How do you cover a small greasy patch when it is hemmed in by charges? That is the problem posed by our target, a bacterial carrier domain-containing protein. Its mostly helical site offers leucine, valine, isoleucine and alanine, but among them sit acids and amides that need partners if they are to give up water.

Here is the target: MQRRERIGALIAAAIAELNLQRGPGEQLAGGPETPLFAADGPLDSLGLVNLIADLEGRLEAEFGTWINLADEDLLAGGESPFRNAGALAAYIDGVL

And here is our starting minibinder, 91 residues long: DVEEYRKEVPDPDGFYRQIILVEREGDSRIANVYFEYFRRDPDTGEPTLEKRRVFRLEFDAEEVDVDAIIERLQSDFERLARKAIARKAAQ

Predicted complex (target, then binder):
Amino acid sequence: MQRRERIGALIAAAIAELNLQRGPGEQLAGGPETPLFAADGPLDSLGLVNLIADLEGRLEAEFGTWINLADEDLLAGGESPFRNAGALAAYIDGVL
Amino acid sequence: DVEEYRKEVPDPDGFYRQIILVEREGDSRIANVYFEYFRRDPDTGEPTLEKRRVFRLEFDAEEVDVDAIIERLQSDFERLARKAIARKAAQ
């Protein structure tokens, strides 16, 4: 399995964890196009923090080297790696 | 001035810690959120910082409810730390 696909699977698992705290009408699919933190997206700032904290633990278990996904400005405009699951997978793949 | 909030969750080999530092910056409130793991030396008990993640969150100062933010962050931290402990135990 390619590294990008392994990262996507870990993101999907982290999304499944988020879904435990979300109602039936608010479940996130978990595939690459799944919106995350964006304007009108399903996650607020705190949801994003929780996703990242959970995902960091999963990434370290899988790859042994991932330490920090912190973004200095999680609320900044522009093209965020947190806008959807695919963008996040690409970002992580590029910084490993 | 910086407001500081702390919570720790014990682990068999150390502990997880969350620190939230809240300050005002112009028309914004800034929360710097630290997620940390400390491993205790099995012989001396001395904690050593092993992992740290820092997030900077920015809120509109006139709209933010800081108490609600802290409660949510601390509650979610405790749940996620317990899940991480459970994953380690299952390995």
């Amino acid at each position: 399995m390619q590294r990008r696909e392994r990262i996507g699977a870990l993101i999907a698992a982290a999304i499944a964890e988020l879904n435990l705290q979300r109602g039936p009408g608010e479940q996130l699919a978990g595939g690459p196009e799944t919106p995350l933190f964006a304007a009108d997206g399903p996650l607020d700032s705190l949801g994003l923090v929780n996703l990242i904290a959970d995902l960091e633990g999963r990434l370290e278990a899988e790859f042994g080297t991932w330490i920090n996904l912190a973004d200095e400005d999680l609320l900044a405009g522009g093209e965020s790696p947190f806008r959807n699951a695919g963008a996040l997978a690409a970002y992580i793949d590029g910084v490993l | 001035d910086v407001e500081e909030y702390r919570k720790e969750v014990p682990d068999p080999d150390g502990f997880y810690r969350q620190i939230i530092l809240v300050e005002r910056e112009g028309d914004s409130r800034i929360a710097n959120v630290y997620f940390e793991y400390f491993r205790r030396d099995p012989d001396t008990g001395e904690p050593t910082l092993e992992k740290r993640r820092v997030f900077r969150l920015e809120f509109d100062a006139e709209e933010v409810d800081v108490d609600a933010i802290i409660e949510r962050l601390q509650s979610d931290f405790e749940r996620l730390a317990r899940k991480a402990i459970a994953r380690k135990a299952a390995q």

The structures and the changes in binding all come from computer prediction, not from measurement.

At the start, the binder's sheet lays F35, F55 and L57 around target V49, and its helix sets I69 and L73 against target L46. Around them, binder lysines and arginines pair with the target's acids. Each variant is built on the best design so far, which we call the working design, and is compared with it.

The R72I+R87Y variant shows poorer predicted binding. Both arginines sit on the binder's helix, where R72 forms a salt bridge with target D44 and R87 with target D54. Neither replacement is charged, so lost attraction is a likely cause, but the variant cannot be placed reliably and we cannot separate the edits. We keep the starting design.

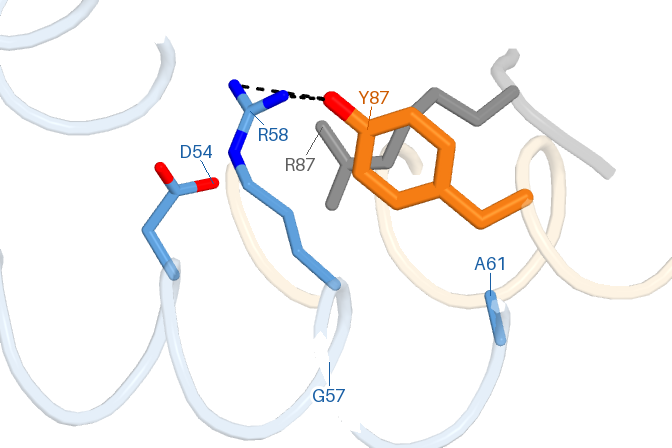
R87Y beside target D54, R58 and A61, with the old side chain gray, the new one orange and the target's residues blue. These views use one predicted model apiece and draw its polar contacts as dashes; the text counts only contacts that most of the models share.

For the R53S variant, the predicted strength of binding grows. On the binder's fourth strand, the arginine made a salt bridge with target E56 and a hydrogen bond to the backbone of target A53. Serine simply hydrogen-bonds to E56. Perhaps a short side chain satisfies that acid without the cost of fitting a long, flexible one into the interface. R53S enters the working design.

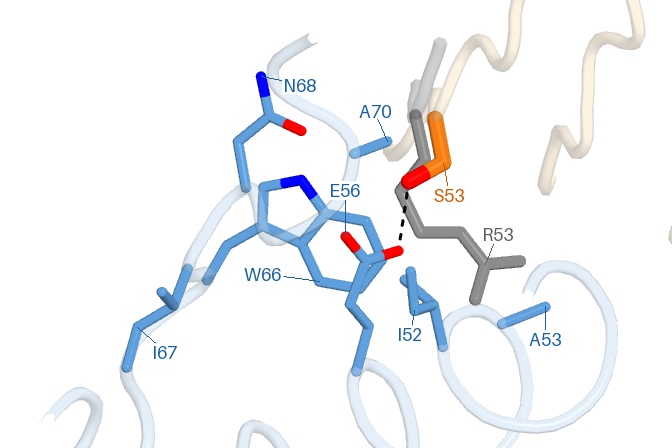
R53S, with target residues including A53, E56 and W66.

R79N+R87W leaves the binder's modelled hold on the target far looser. Binder R79, on the helix, paired with target E17 and rested against Q21, while binder R87 paired with target D54. Both charges are now gone, which may explain the loss, though no dependable arrangement emerges to show the new contacts. We drop the pair.

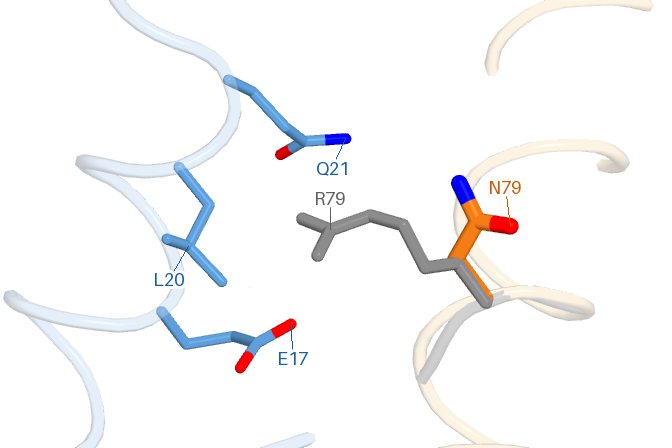
R79N near target E17, L20 and Q21, with the variant laid onto the earlier design's pose.

The R17E variant shows essentially unchanged binding in the prediction. This position on the binder's second strand makes no lasting contact with the target as either arginine or glutamate, which probably explains why even a charge reversal matters so little. The edit is not kept.

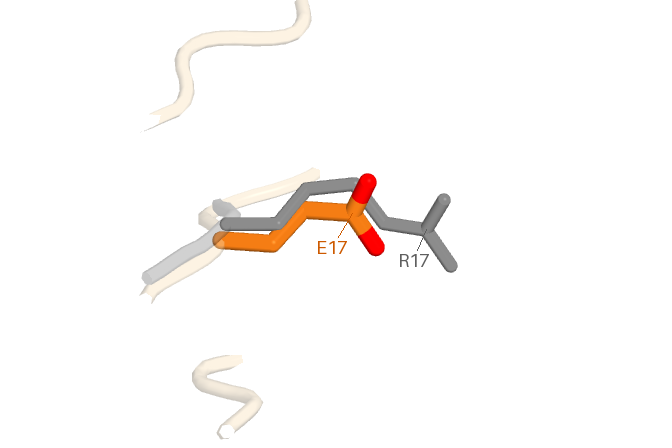
R17E on the binder, with no target residue near enough to draw.

For the R87E variant, the computed strength of binding shrinks sharply. Here the same reversal falls on the partner of target D54. The resulting complex is too uncertain to read, but an acid facing an acid would turn attraction into repulsion, and nearby target R58 apparently offers no rescue. Arginine stays.

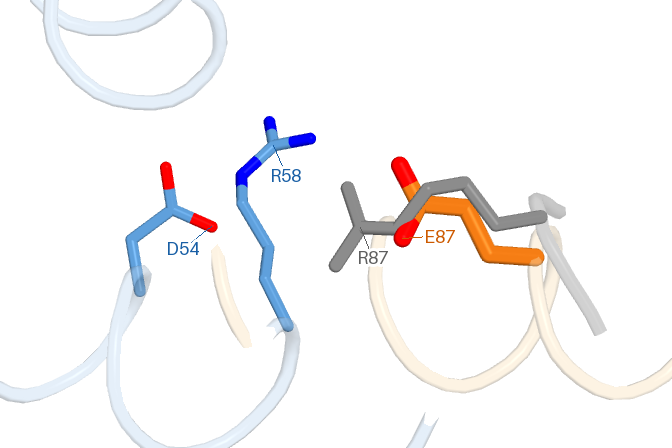
R87E beside target D54 and R58.

R56K+R79Y leaves the predicted hold much looser. Binder R56, on the fourth strand, only grazed target E72, whereas binder R79 had its salt bridge to target E17. Tyrosine cannot supply that charge, but with two edits and no trustworthy geometry we cannot assign the loss. Neither goes forward.

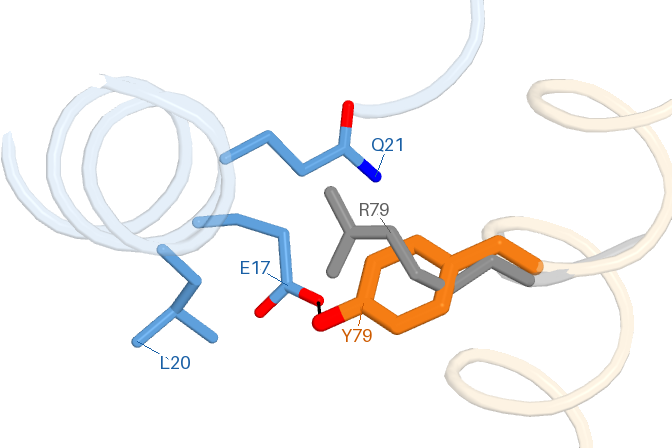
R79Y near target E17, L20 and Q21.

The F55Y variant shows weaker modelled binding. This fourth-strand ring nestles against target V49, I52 and A70. Tyrosine keeps those contacts and adds a hydrogen bond to target E56, and binder L57 now reaches target S45, so the contacts alone do not explain the decline. Possibly the hydroxyl costs more to take out of water than its bond repays. We keep phenylalanine.

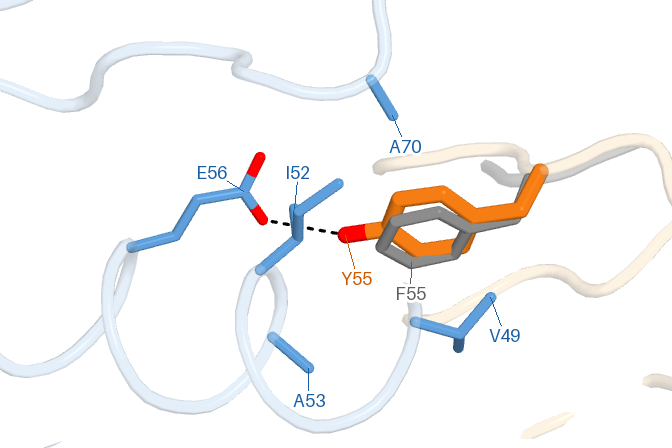
F55Y among target V49, I52, E56 and A70.

For L73M+R79N, the expected strength of binding shrinks. Methionine lies against target L46 as leucine did, but asparagine loses the salt bridge to target E17 and only brushes Q21. Elsewhere, binder R72 loses its bridge to target D44, and binder L80 its contact with target E17. The disturbance seems to spread along the helix, from either edit or both, and we take neither.

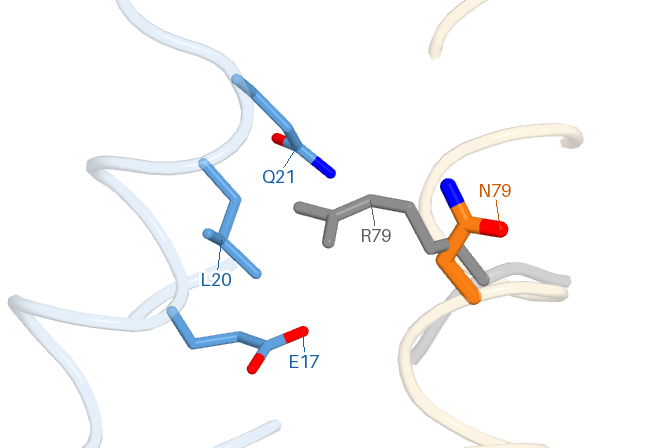
R79N alongside target E17, L20 and Q21.

S53Y leaves the computed hold far looser than the working design's. The binder's serine had a hydrogen bond to target E56; with tyrosine, the binder finds no convincing placement. Since serine outperforms both arginine and tyrosine, we can infer that room here is limited. Serine remains.

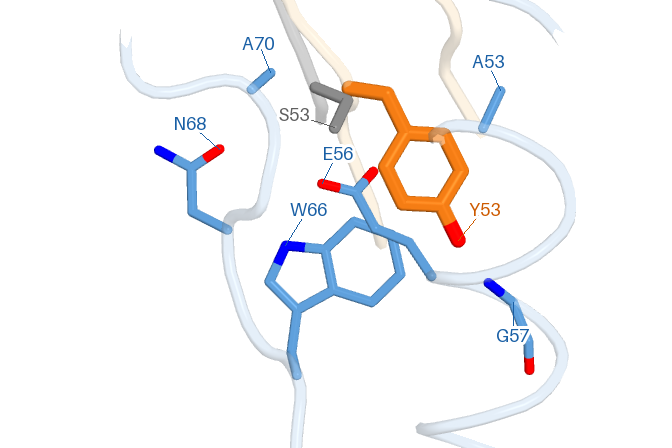
S53Y near target A53, E56 and W66, with the variant superimposed on the earlier design's pose.

The R56K+R87Q variant shows much poorer predicted binding. Lysine preserves the charge of binder R56, at the fringe of the interface, while glutamine removes the charge that paired with target D54. That broken bridge is a natural suspect, but the new contacts are unresolved and the lysine may contribute. We discard both edits.

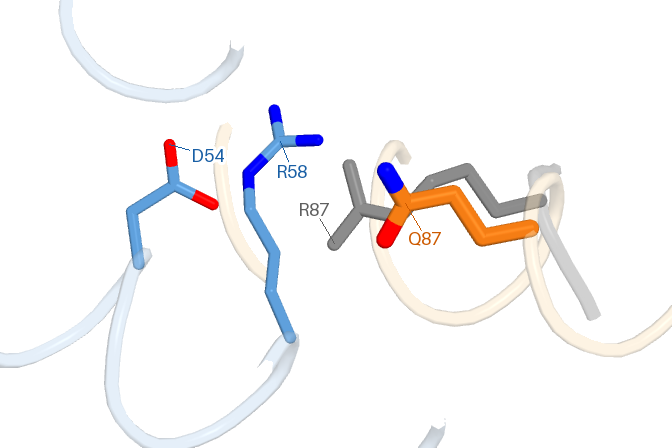
R87Q next to target D54 and R58.

For R56K+R79K, the modelled strength of binding falls steeply. Both edits preserve positive charge, one near target E72 and the other opposite target E17, yet no reliable complex is predicted. Arginine's reach or its broad hydrogen-bonding tip may matter at either position. Every variant carrying R56K has fared badly, so we cannot simply blame R79K. Both arginines stay.

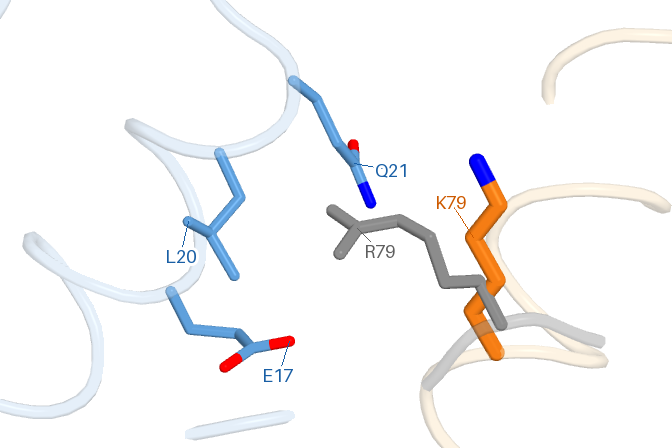
R79K near target E17, L20 and Q21.

L80N leaves the predicted hold far tighter. This leucine on the binder's helix lay against target E17, N50 and D54, a greasy group in polar company. Asparagine, similar in size, still rests on D54 and now hydrogen-bonds to N50, which plausibly suits this surface better. The gain comes even though binder D76 loses its own hydrogen bond to N50 and binder R79 its bridge to target E17, so that bridge is dispensable here. L80N joins R53S in the working design.

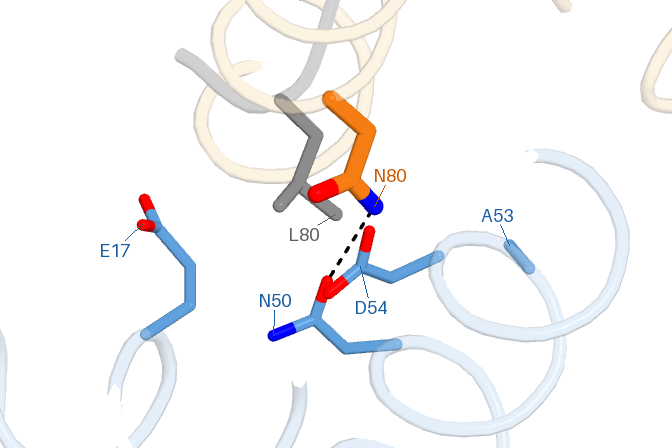
L80N among target E17, N50, A53 and D54.

The F35Q+I70V variant shows better computed binding. On the binder's third strand, phenylalanine pressed against target V49 and A53, which glutamine only skims. Binder position 70, on the helix, has no persistent target contact before or after, and binder K51 loses its packing against target E60. These thinner contacts do not explain the gain, and neither edit can claim it alone. We carry both forward.

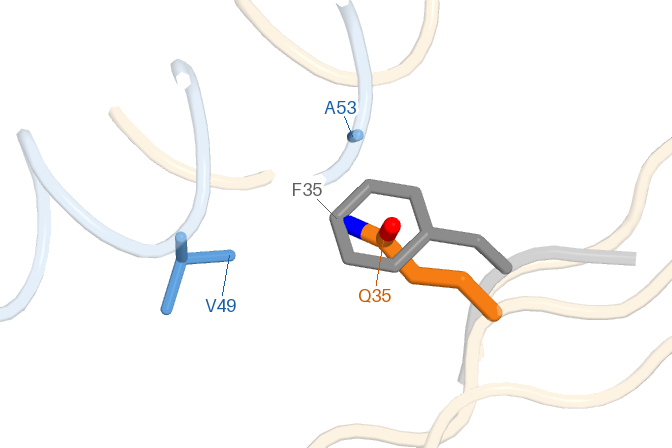
F35Q beside target V49 and A53.

For N80H+R87N, the predicted strength of binding shrinks greatly. Histidine keeps the hydrogen bond to target N50 and adds one to its backbone, and binder R79 also bonds to N50. But asparagine at binder position 87 gives up the bridge to target D54, and binder K83 stops packing against target E17. The extra hydrogen bonds apparently cannot offset the lost bridge, the bulkier histidine, or both. The working design stands.

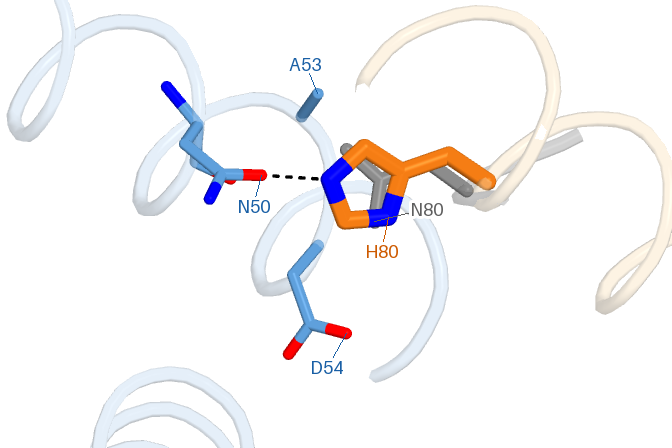
N80H with target N50, A53 and D54.

R72Y leaves the modelled hold much looser. This arginine on the binder's helix did two jobs, leaning on target L46 and pairing with target D44. Tyrosine keeps only the contact with L46. Because the edit comes alone, it suggests that the charge pair matters and that packing cannot stand in for it. We retain arginine.

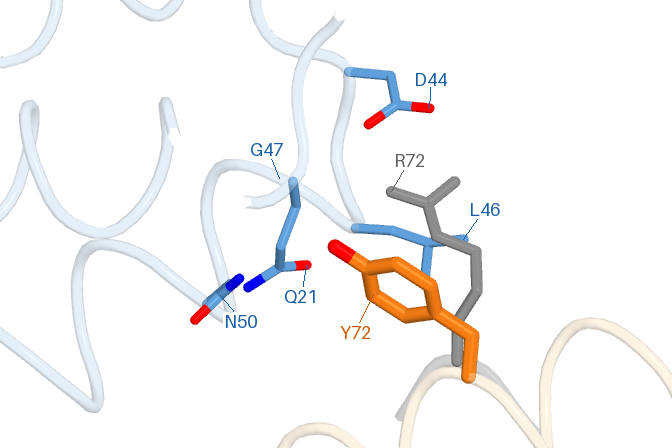
R72Y, with target residues including D44, L46 and N50.

The F59L variant shows about the same predicted binding. On the binder's fourth strand, phenylalanine made only glancing contact with target S45 and L46, and leucine makes none consistently. There was presumably little to lose, and we leave phenylalanine in place.

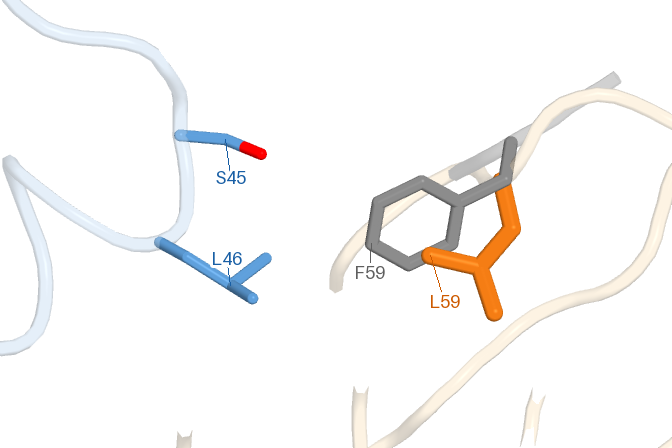
F59L near target S45 and L46.

For the R87N variant, the computed strength of binding shrinks. Arginine bridged to target D54 and lay against target R58 despite their like charges; the shorter, neutral asparagine holds on to neither. The loss is milder than with N80H+R87N on the same working design, suggesting that histidine added a cost of its own. Arginine is kept.

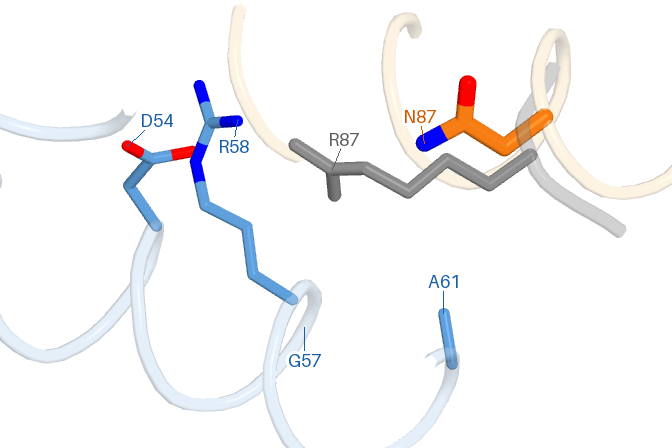
R87N beside target D54, G57, R58 and A61.

The best design overall is therefore F35Q+R53S+I70V+L80N, with a confidently modelled interface and far better predicted binding than the start.

Here is its sequence: DVEEYRKEVPDPDGFYRQIILVEREGDSRIANVYQEYFRRDPDTGEPTLEKRSVFRLEFDAEEVDVDAIVERLQSDFERNARKAIARKAAQ

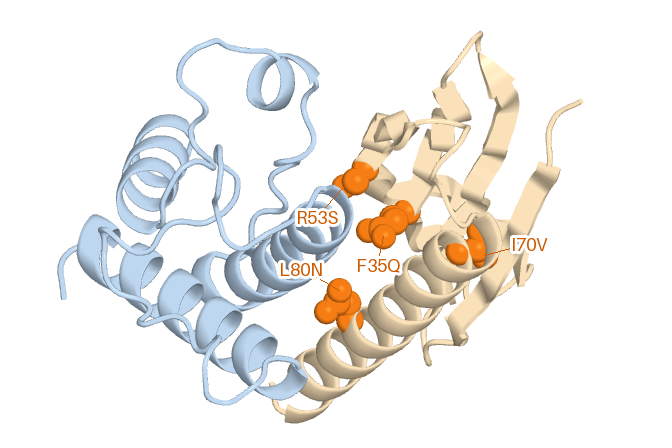
The whole final complex, with the target pale blue, the binder pale orange and the side chains that differ from the start as orange spheres.

So what does this target want? The predictions favor a nonpolar core, with binder F55 against target V49, I52 and A70, binder L57 on V49, and binder I69 and L73 over target L46. At binder position 55, they prefer phenylalanine to tyrosine.

Beside that core, they favor small polar side chains: serine at binder position 53 to meet target E56, and asparagine at position 80 to meet target N50. Glutamine at binder position 35 and valine at 70 are supported only as a pair.

Around the rim, they favor positive charge facing the acids, most clearly binder R72 opposite target D44 and binder R87 opposite target D54. Binder K51 and K83 also pair with target E60 and E17, though no edit tests them. The things to avoid, by these predictions, are removing or reversing the charges of R72 and R87, putting bulk at binder position 53, and leaving a greasy side chain against target N50 and D54.